The target is an SGNH hydrolase-type esterase domain-containing protein from Peribacillus simplex, possibly just one domain of it. Its site combines an exposed strand, a neighbouring helix and the end of the chain. In this document, all structures and outcomes come from computation, and none has been measured.

Target sequence: MLKGKKIEEVIQDDPDLVIFENSLINNLYQSVSLEQTKKYLESVMTKLQKELPNAKIPIISPNPNGKMENSLRLNYLDYIQASEQVIKTNKWAYMNSKEEIEKKLKKKNMRWADILTNDSIHPNDQGHYIWFEVIKEYFKK

Starting minibinder, 73 residues: QEDFAFSIASEKVKKVAISNSEGHIVLVDLDPDSDDSVEFEFYDDDEGVIRFRARKDNIEALAEAFAIFWRFR

Computed backbone of the complex, before any changes:
Amino acid sequence: MLKGKKIEEVIQDDPDLVIFENSLINNLYQSVSLEQTKKYLESVMTKLQKELPNAKIPIISPNPNGKMENSLRLNYLDYIQASEQVIKTNKWAYMNSKEEIEKKLKKKNMRWADILTNDSIHPNDQGHYIWFEVIKEYFKK
Amino acid sequence: QEDFAFSIASEKVKKVAISNSEGHIVLVDLDPDSDDSVEFEFYDDDEGVIRFRARKDNIEALAEAFAIFWRFR
Repeated sequence: MLKGKKIEEVIQDDPDLVIFENSLINNLYQSVSLEQTKKYLESVMTKLQKELPNAKIPIISPNPNGKMENSLRLNYLDYIQASEQVIKTNKWAYMNSKEEIEKKLKKKNMRWADILTNDSIHPNDQGHYIWFEVIKEYFKK
Repeated sequence: QEDFAFSIASEKVKKVAISNSEGHIVLVDLDPDSDDSVEFEFYDDDEGVIRFRARKDNIEALAEAFAIFWRFR
């Protein structure tokens, strides 16, 4: 799989910190099973931990995007939940950024569509700011 | 939520990778002893590697690297 080949580029860089986004949208669209989705995450993390034993390797959540129809969104949540179960079982560090963004949106009475550009995928200026604030909270000086 | 937190400076973090299962990669070189400049590398299959240099503290640099990473997803 081409994605496994890209992980080797990360390993060759020899980083001290790897932040891995568990992106599930292609798995959903390609009808990869939930079991294979879980096994892929386990395989990637096992390989990263083995090859980078001194690195911290937190996983960051994927974000819902505006490409999803309502029924497709419910299926996507199943993929997210399955992945979160694997993370919890393995006690890996997890940055649930989607949940933190949703908390800020709810407090501001805003929707995901309000912080995305017309493509419903990429953040607009306000989305970049909210994302920036959420990410900063995971790191201390 | 609060399960993951650490200090980049006290960890002596010099190199960060942001990656996903779709093969997007951002590589960040930090200087744990200085915030004068931070170099980013972003990998995109269509655009190749794009490198950035920013004068930001290490936390803001990582947050900006995430914004760049998300832009190219």

The binder's first strand pairs with the target's strand from Leu17 to Glu21, while its helix lies against target His128, Trp131, Phe132 and Ile135. Each candidate carries mutations in the binder and is compared with the reference, the best design so far.

Problem: What does Ile8Lys do?

Solution: Ile8Lys comes out behind in the prediction and is dropped. The loop isoleucine rests against target Phe139 and shares a backbone hydrogen bond with target Lys140. Lysine loses both and only grazes target Lys141, perhaps because a positive charge suits this lysine-rich end poorly.

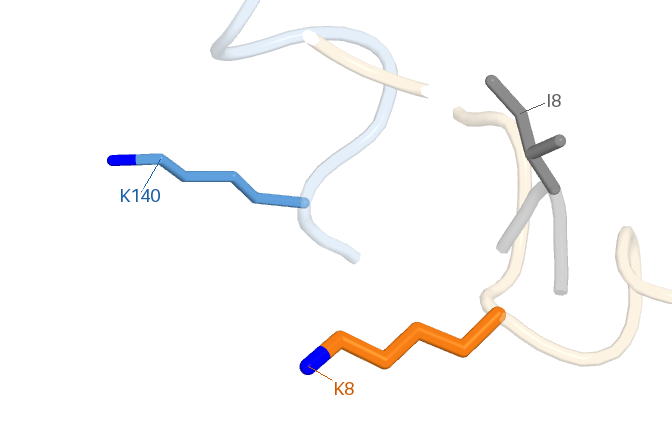
Ile8Lys near target Lys140, with the old binder overlaid on the new pose; in close-ups, old side chains are gray, new ones orange and target residues blue. In every panel, a dashed line is a polar contact in that particular model; a bond that most other predictions lack is treated as absent in the text.

Problem: How does Glu60Asp/Trp70Phe fare?

Solution: Glu60Asp/Trp70Phe comes out ahead in the prediction and becomes the reference. In the binder's helix, Asp60 keeps contact with target Phe132 and adds a salt bridge to Lys136. The smaller Phe70 retains target Trp131 but gives up Asn63 and Pro123. The charge pair may help, though neither mutation is tested alone.

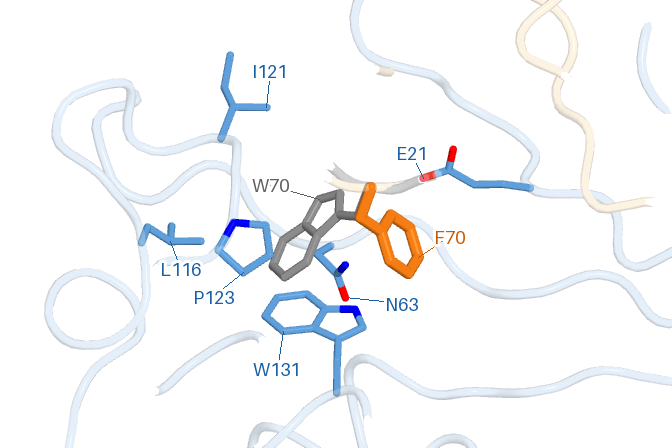
Trp70Phe among target Asn63, Pro123 and Trp131.

Problem: What follows from Phe4Val/Ala17Trp/Asp60Glu?

Solution: Phe4Val/Ala17Trp/Asp60Glu falls far behind, with no reliable placement predicted. In the reference, binder Phe4 covers a hydrophobic patch including target Pro58, Met95 and Tyr138, and Asp60 pairs with target Lys136. Binder Ala17 sits in the paired strand beside target Pro15, where tryptophan may be too bulky.

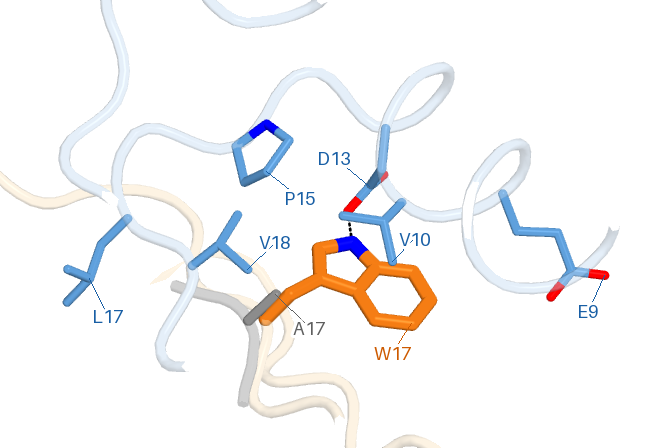
Ala17Trp near target Val10, Pro15 and Leu17.

Problem: Where does Glu11Asp/Val16Thr/Phe69Gly land?

Solution: Glu11Asp/Val16Thr/Phe69Gly lands far behind, and its predicted position is uncertain. Previously, binder Glu11 forms a salt bridge with target Lys56, Val16 meets target Leu17, and Phe69 meets target Glu21. Threonine puts a hydroxyl into a nonpolar contact and glycine can weaken a helix, so either could contribute.

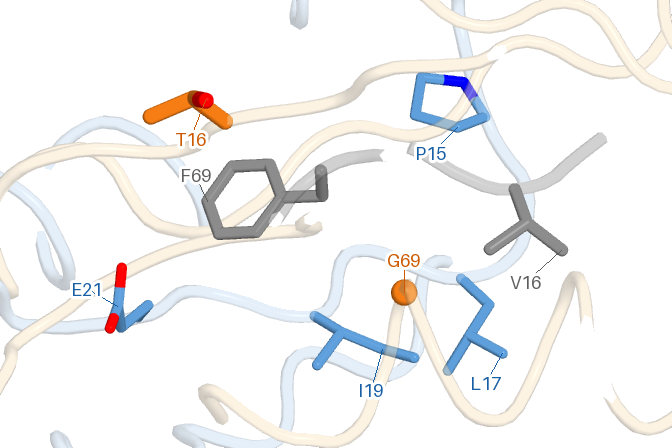
Val16Thr/Phe69Gly overlaid on the earlier pose, near target Leu17, Ile19 and Glu21.

Problem: What about Glu2Pro/Asp29Arg/Glu64Phe?

Solution: The prediction puts Glu2Pro/Asp29Arg/Glu64Phe ahead, making it the reference. Binder position 2 goes from skimming target residues 91 to 94 to lying against Glu137 and Tyr138. Arg29, on the binder's second strand, gains a salt bridge to target Asp13, a plausible benefit of reversing the charge. Phe64, like the glutamate, only brushes target Phe132.

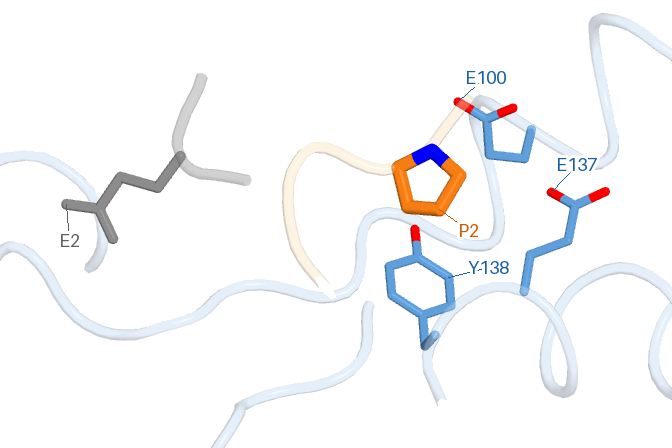
Glu2Pro near target Glu137 and Tyr138, with the old binder overlaid on the new pose.

Problem: Does Ser7Trp change the standing?

Solution: Ser7Trp comes out about level in the prediction and is not kept. The loop serine touches target Lys140 and hydrogen-bonds to the Lys141 backbone. Tryptophan instead reaches target Leu17, Lys56 and Pro58, while binder Pro2 loses its contacts. Gains and losses seem to cancel.

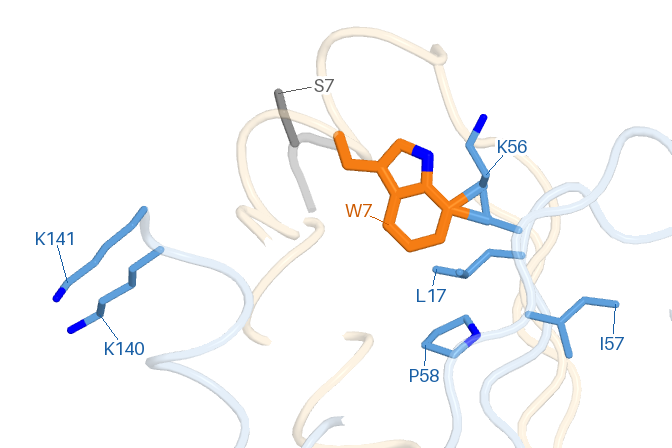
Ser7Trp with target Leu17, Lys56, Pro58 and Lys140.

Problem: How does Ile8Tyr/Val13Tyr/Ala63Ile compare?

Solution: Ile8Tyr/Val13Tyr/Ala63Ile roughly ties in the prediction, so the reference stands. Binder Tyr8 meets target Leu17 and Phe139, and its backbone bond moves from Lys140 to Tyr138. Binder Tyr13 keeps target Leu17 and adds Asp16 and a hydrogen bond to Lys56. Ile63 touches the same target helix residues as alanine. Contacts lost at the binder's N-terminus may offset the additions.

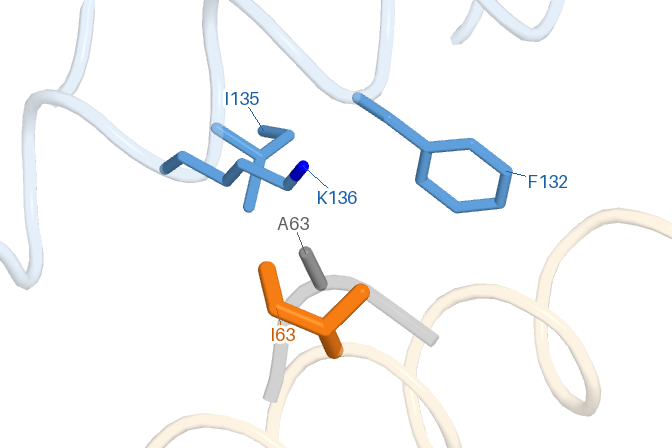
Ala63Ile against target Phe132, Ile135 and Lys136.

Problem: What results from Ile8Asp/Ile25Trp/Asp60Met?

Solution: Ile8Asp/Ile25Trp/Asp60Met trails far behind in the prediction. Binder Asp8 loses the backbone bond to target Lys140, and Trp25 keeps target Val10 but loses Lys5. Uncharged Met60 still touches target Phe132 but cannot form the Lys136 salt bridge. The lost polar pairings may matter together.

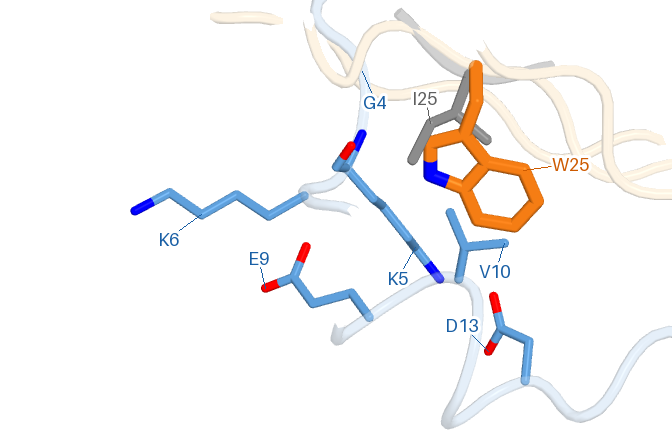
Ile25Trp near target Lys5 and Val10.

Problem: What is the effect of Pro2Trp?

Solution: Pro2Trp moves ahead in the prediction and is the new reference. Proline touches target Glu137 and Tyr138, whereas tryptophan spreads across Pro58, Ala93, Met95 and Tyr138 and hydrogen-bonds to the Tyr138 backbone. This lone mutation earns the credit, probably because its broad ring covers the hydrophobic patch once occupied by binder Phe4.

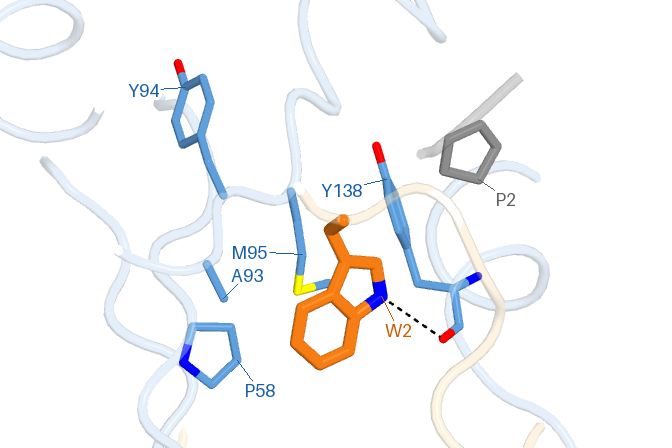
Pro2Trp among target Pro58, Ala93, Met95 and Tyr138, with the old binder overlaid on the new pose.

Problem: How does Phe66Trp/Phe70Tyr perform?

Solution: Phe66Trp/Phe70Tyr ends far behind in the prediction. Binder Phe66 nestles among target Ile19, Ile60 and Ile135; tryptophan loses Ile19 and adds Glu21 and Trp131. Binder Tyr70 keeps target Pro123 and hydrogen-bonds to the Ile121 backbone but leaves Trp131. Larger, more polar rings may fit this hydrophobic surface less well.

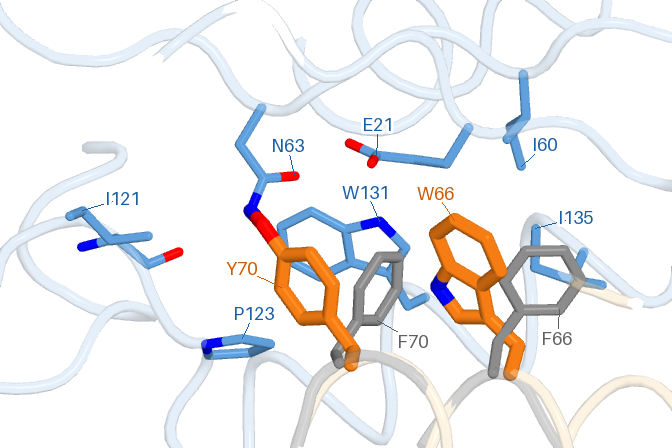
Phe66Trp/Phe70Tyr near target Ile60, Pro123, Trp131 and Ile135.

Problem: What happens with Phe4Tyr/Ala5Ser/Leu27Tyr?

Solution: Phe4Tyr/Ala5Ser/Leu27Tyr comes out far behind in the prediction. Binder position 4 moves from grazing target Tyr138 to touching Tyr94, and Ser5 loses alanine's hold on target Phe139 and Lys140. Tyr27 meets target Asp13 as leucine does. Binder Phe6 also loses its backbone bonds to target Tyr138 and Lys140, suggesting a displaced loop.

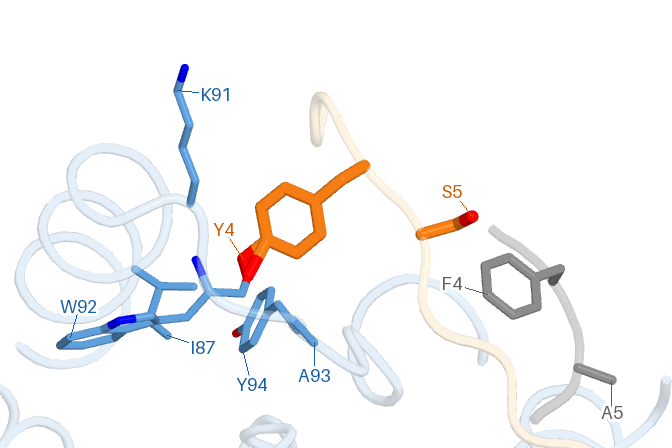
Phe4Tyr/Ala5Ser near target Ala93 and Tyr94, with the old binder overlaid on the new pose.

Problem: Where does Phe6Ile/Ile59Pro/Phe64Glu stand?

Solution: Phe6Ile/Ile59Pro/Phe64Glu drops far behind, without a dependable predicted arrangement. In the reference, binder Phe6 touches target Leu17, Lys56 and Phe139, while Phe64 is peripheral. Binder Ile59 lies against target Lys136 and Phe139 through Lys141. Proline there may spoil that fit or distort the binder's helix.

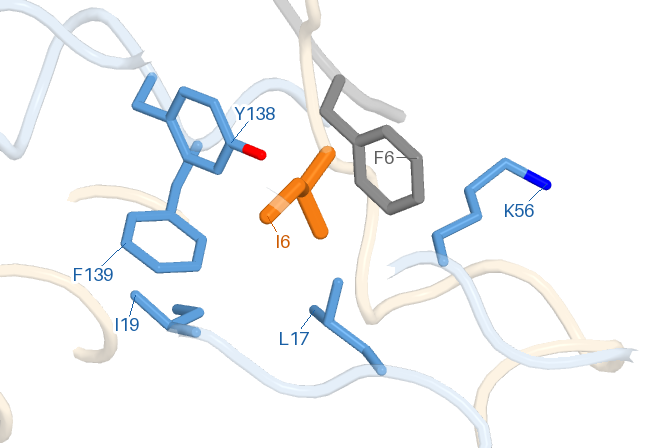
Phe6Ile near target Leu17, Lys56 and Phe139.

Problem: And Phe6Ile/Ile25Val/Arg73Gln?

Solution: Phe6Ile/Ile25Val/Arg73Gln comes out ahead in the prediction and takes over as the reference. Binder Ile6 loses target Lys56 but keeps Leu17, Phe139 and the backbone bonds. Val25 still meets target Val10, and Gln73 loses target Glu21 while keeping its backbone bond to His122. These contacts do not explain the gain, but Ile6 is evidently tolerable, which points to the other mutations in the previous candidate.

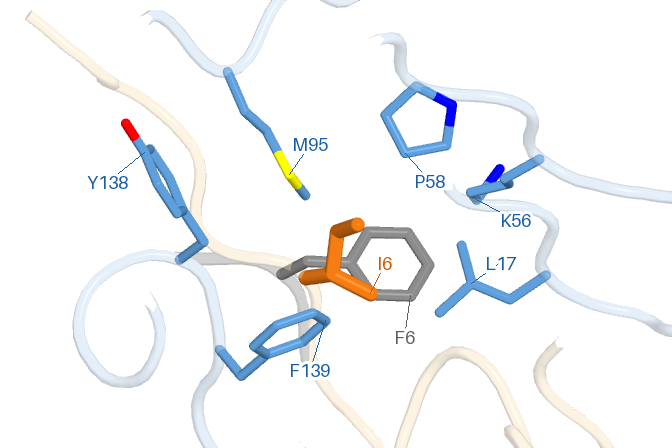
Phe6Ile beside target Leu17, Tyr138 and Phe139.

Problem: What does Ser21Gly bring?

Solution: Ser21Gly leaves the prediction about even and is set aside. Both serine and glycine only skim target Phe20 and its surroundings, so this binder loop side chain seems to contribute little.

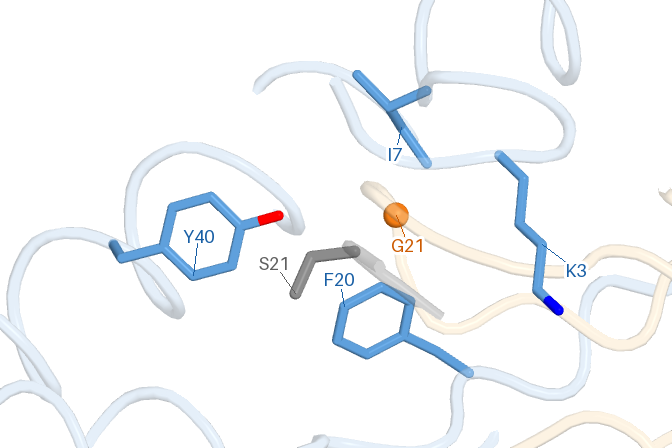
Ser21Gly near target Lys3, Ile7, Phe20 and Tyr40.

Problem: How does Gly23Gln/Tyr43Ala/Ala67Leu turn out?

Solution: The prediction places Gly23Gln/Tyr43Ala/Ala67Leu far behind. Binder position 23 grazes target Lys6 before and after, while Ala43 loses tyrosine's faint contact with it. Leu67 goes beyond alanine's light touch on target His128 to meet Trp131 and Phe132 as well. The contacts leave the drop unexplained; the binder's own fold may suffer.

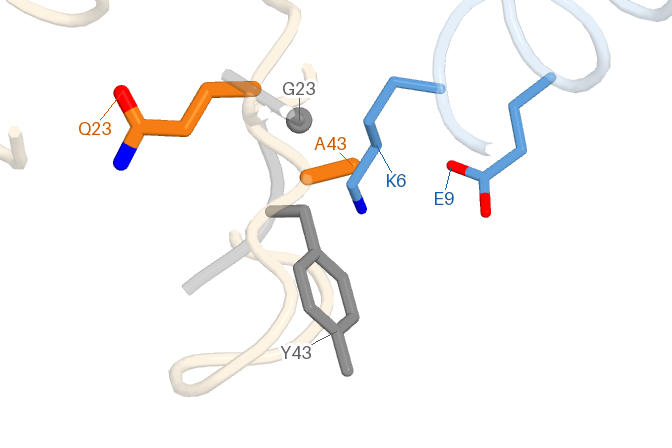
Gly23Gln/Tyr43Ala near target Lys6 and Glu9.

Problem: What comes of Val16Ile/Asn20Ile?

Solution: Val16Ile/Asn20Ile comes out far behind, and the prediction cannot place it with confidence. Both mutations lie in the paired strand, where binder Val16 fits against target Leu17 and Ile19, and Asn20 hydrogen-bonds to target Glu21. Isoleucine may crowd the first position and has no polar side chain to offer at the second.

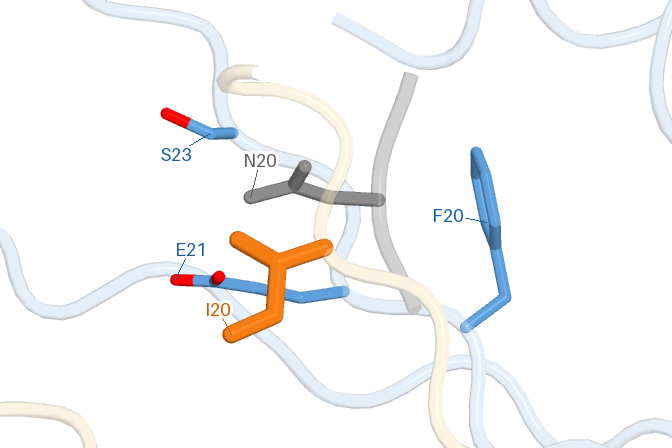
Asn20Ile near target Phe20, Glu21 and Ser23.

Problem: How does Tyr43Phe/Phe64Pro/Ala67Val compare?

Solution: Tyr43Phe/Phe64Pro/Ala67Val slips far behind in the prediction. Binder positions 43 and 64 lose marginal contacts with target Lys6 and Phe132, and Val67, like alanine, just brushes target His128. The binder shifts, and its Trp2 leaves target Met95 and Tyr138. A proline within the helix is a plausible cause.

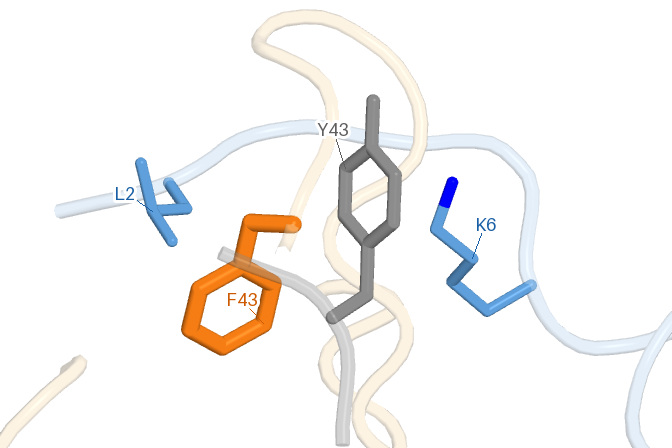
Tyr43Phe near target Leu2 and Lys6.

Problem: What does Ala5Ser/Glu11Asp/Ser19Met do?

Solution: Ala5Ser/Glu11Asp/Ser19Met draws about level in the prediction and is not adopted. Binder Met19 preserves the strand pairing and adds hydrophobic contact with target Ile7, Val10, Val18 and Phe20. Meanwhile, Ser5 loosens from target Lys140, Asp11 loses the salt bridge to target Lys56, and Trp2 leaves its patch. These changes may balance out.

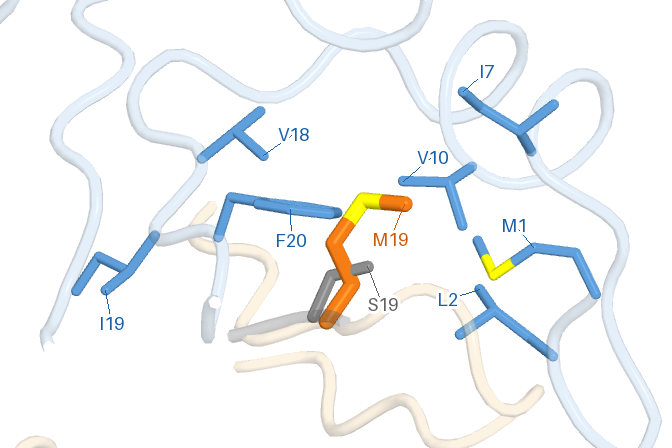
Ser19Met among target Ile7, Val10, Val18 and Phe20.

The best design carries Glu2Trp/Phe6Ile/Ile25Val/Asp29Arg/Glu60Asp/Phe64 in place of the starting residues, together with Trp70Phe/Arg73Gln. It comes out far ahead of the start in the prediction, with a confidently modelled interface.

Final sequence: QWDFAISIASEKVKKVAISNSEGHVVLVRLDPDSDDSVEFEFYDDDEGVIRFRARKDNIDALAFAFAIFFRFQ

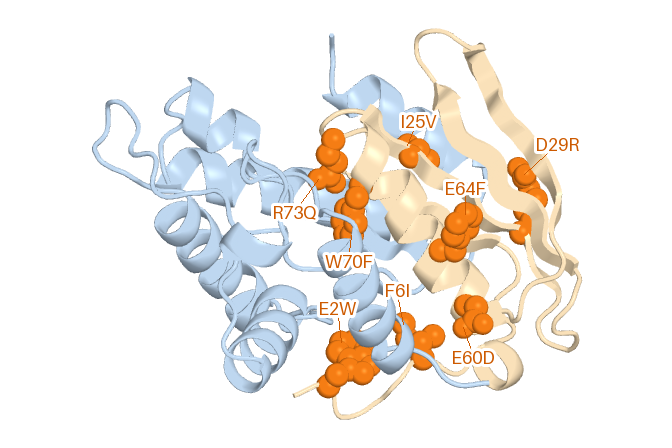
The final complex, with the target pale blue, the binder pale orange and side chains that differ from the start as orange spheres.

The predictions favor a binder whose residues 15 to 20 run along the target's exposed strand, with compact Val16 and Ala17 and polar Asn20. Its N-terminal loop should keep backbone bonds to target Tyr138 and Lys140 and offer a hydrophobic side chain at position 6. A large aromatic at position 2, facing target Met95 and Tyr138, is the only gain traced to a single mutation.

On the binder's helix, the favored pattern is hydrophobic Ile59, Leu62 and Ala63, phenylalanines at 66 and 70, and Asp60 opposite target Lys136. Charge at position 8 is disfavored. Helix prolines, bulkier residues at 16 and 17, and larger polar rings at 66 and 70 also look best avoided, although each appears only alongside other mutations.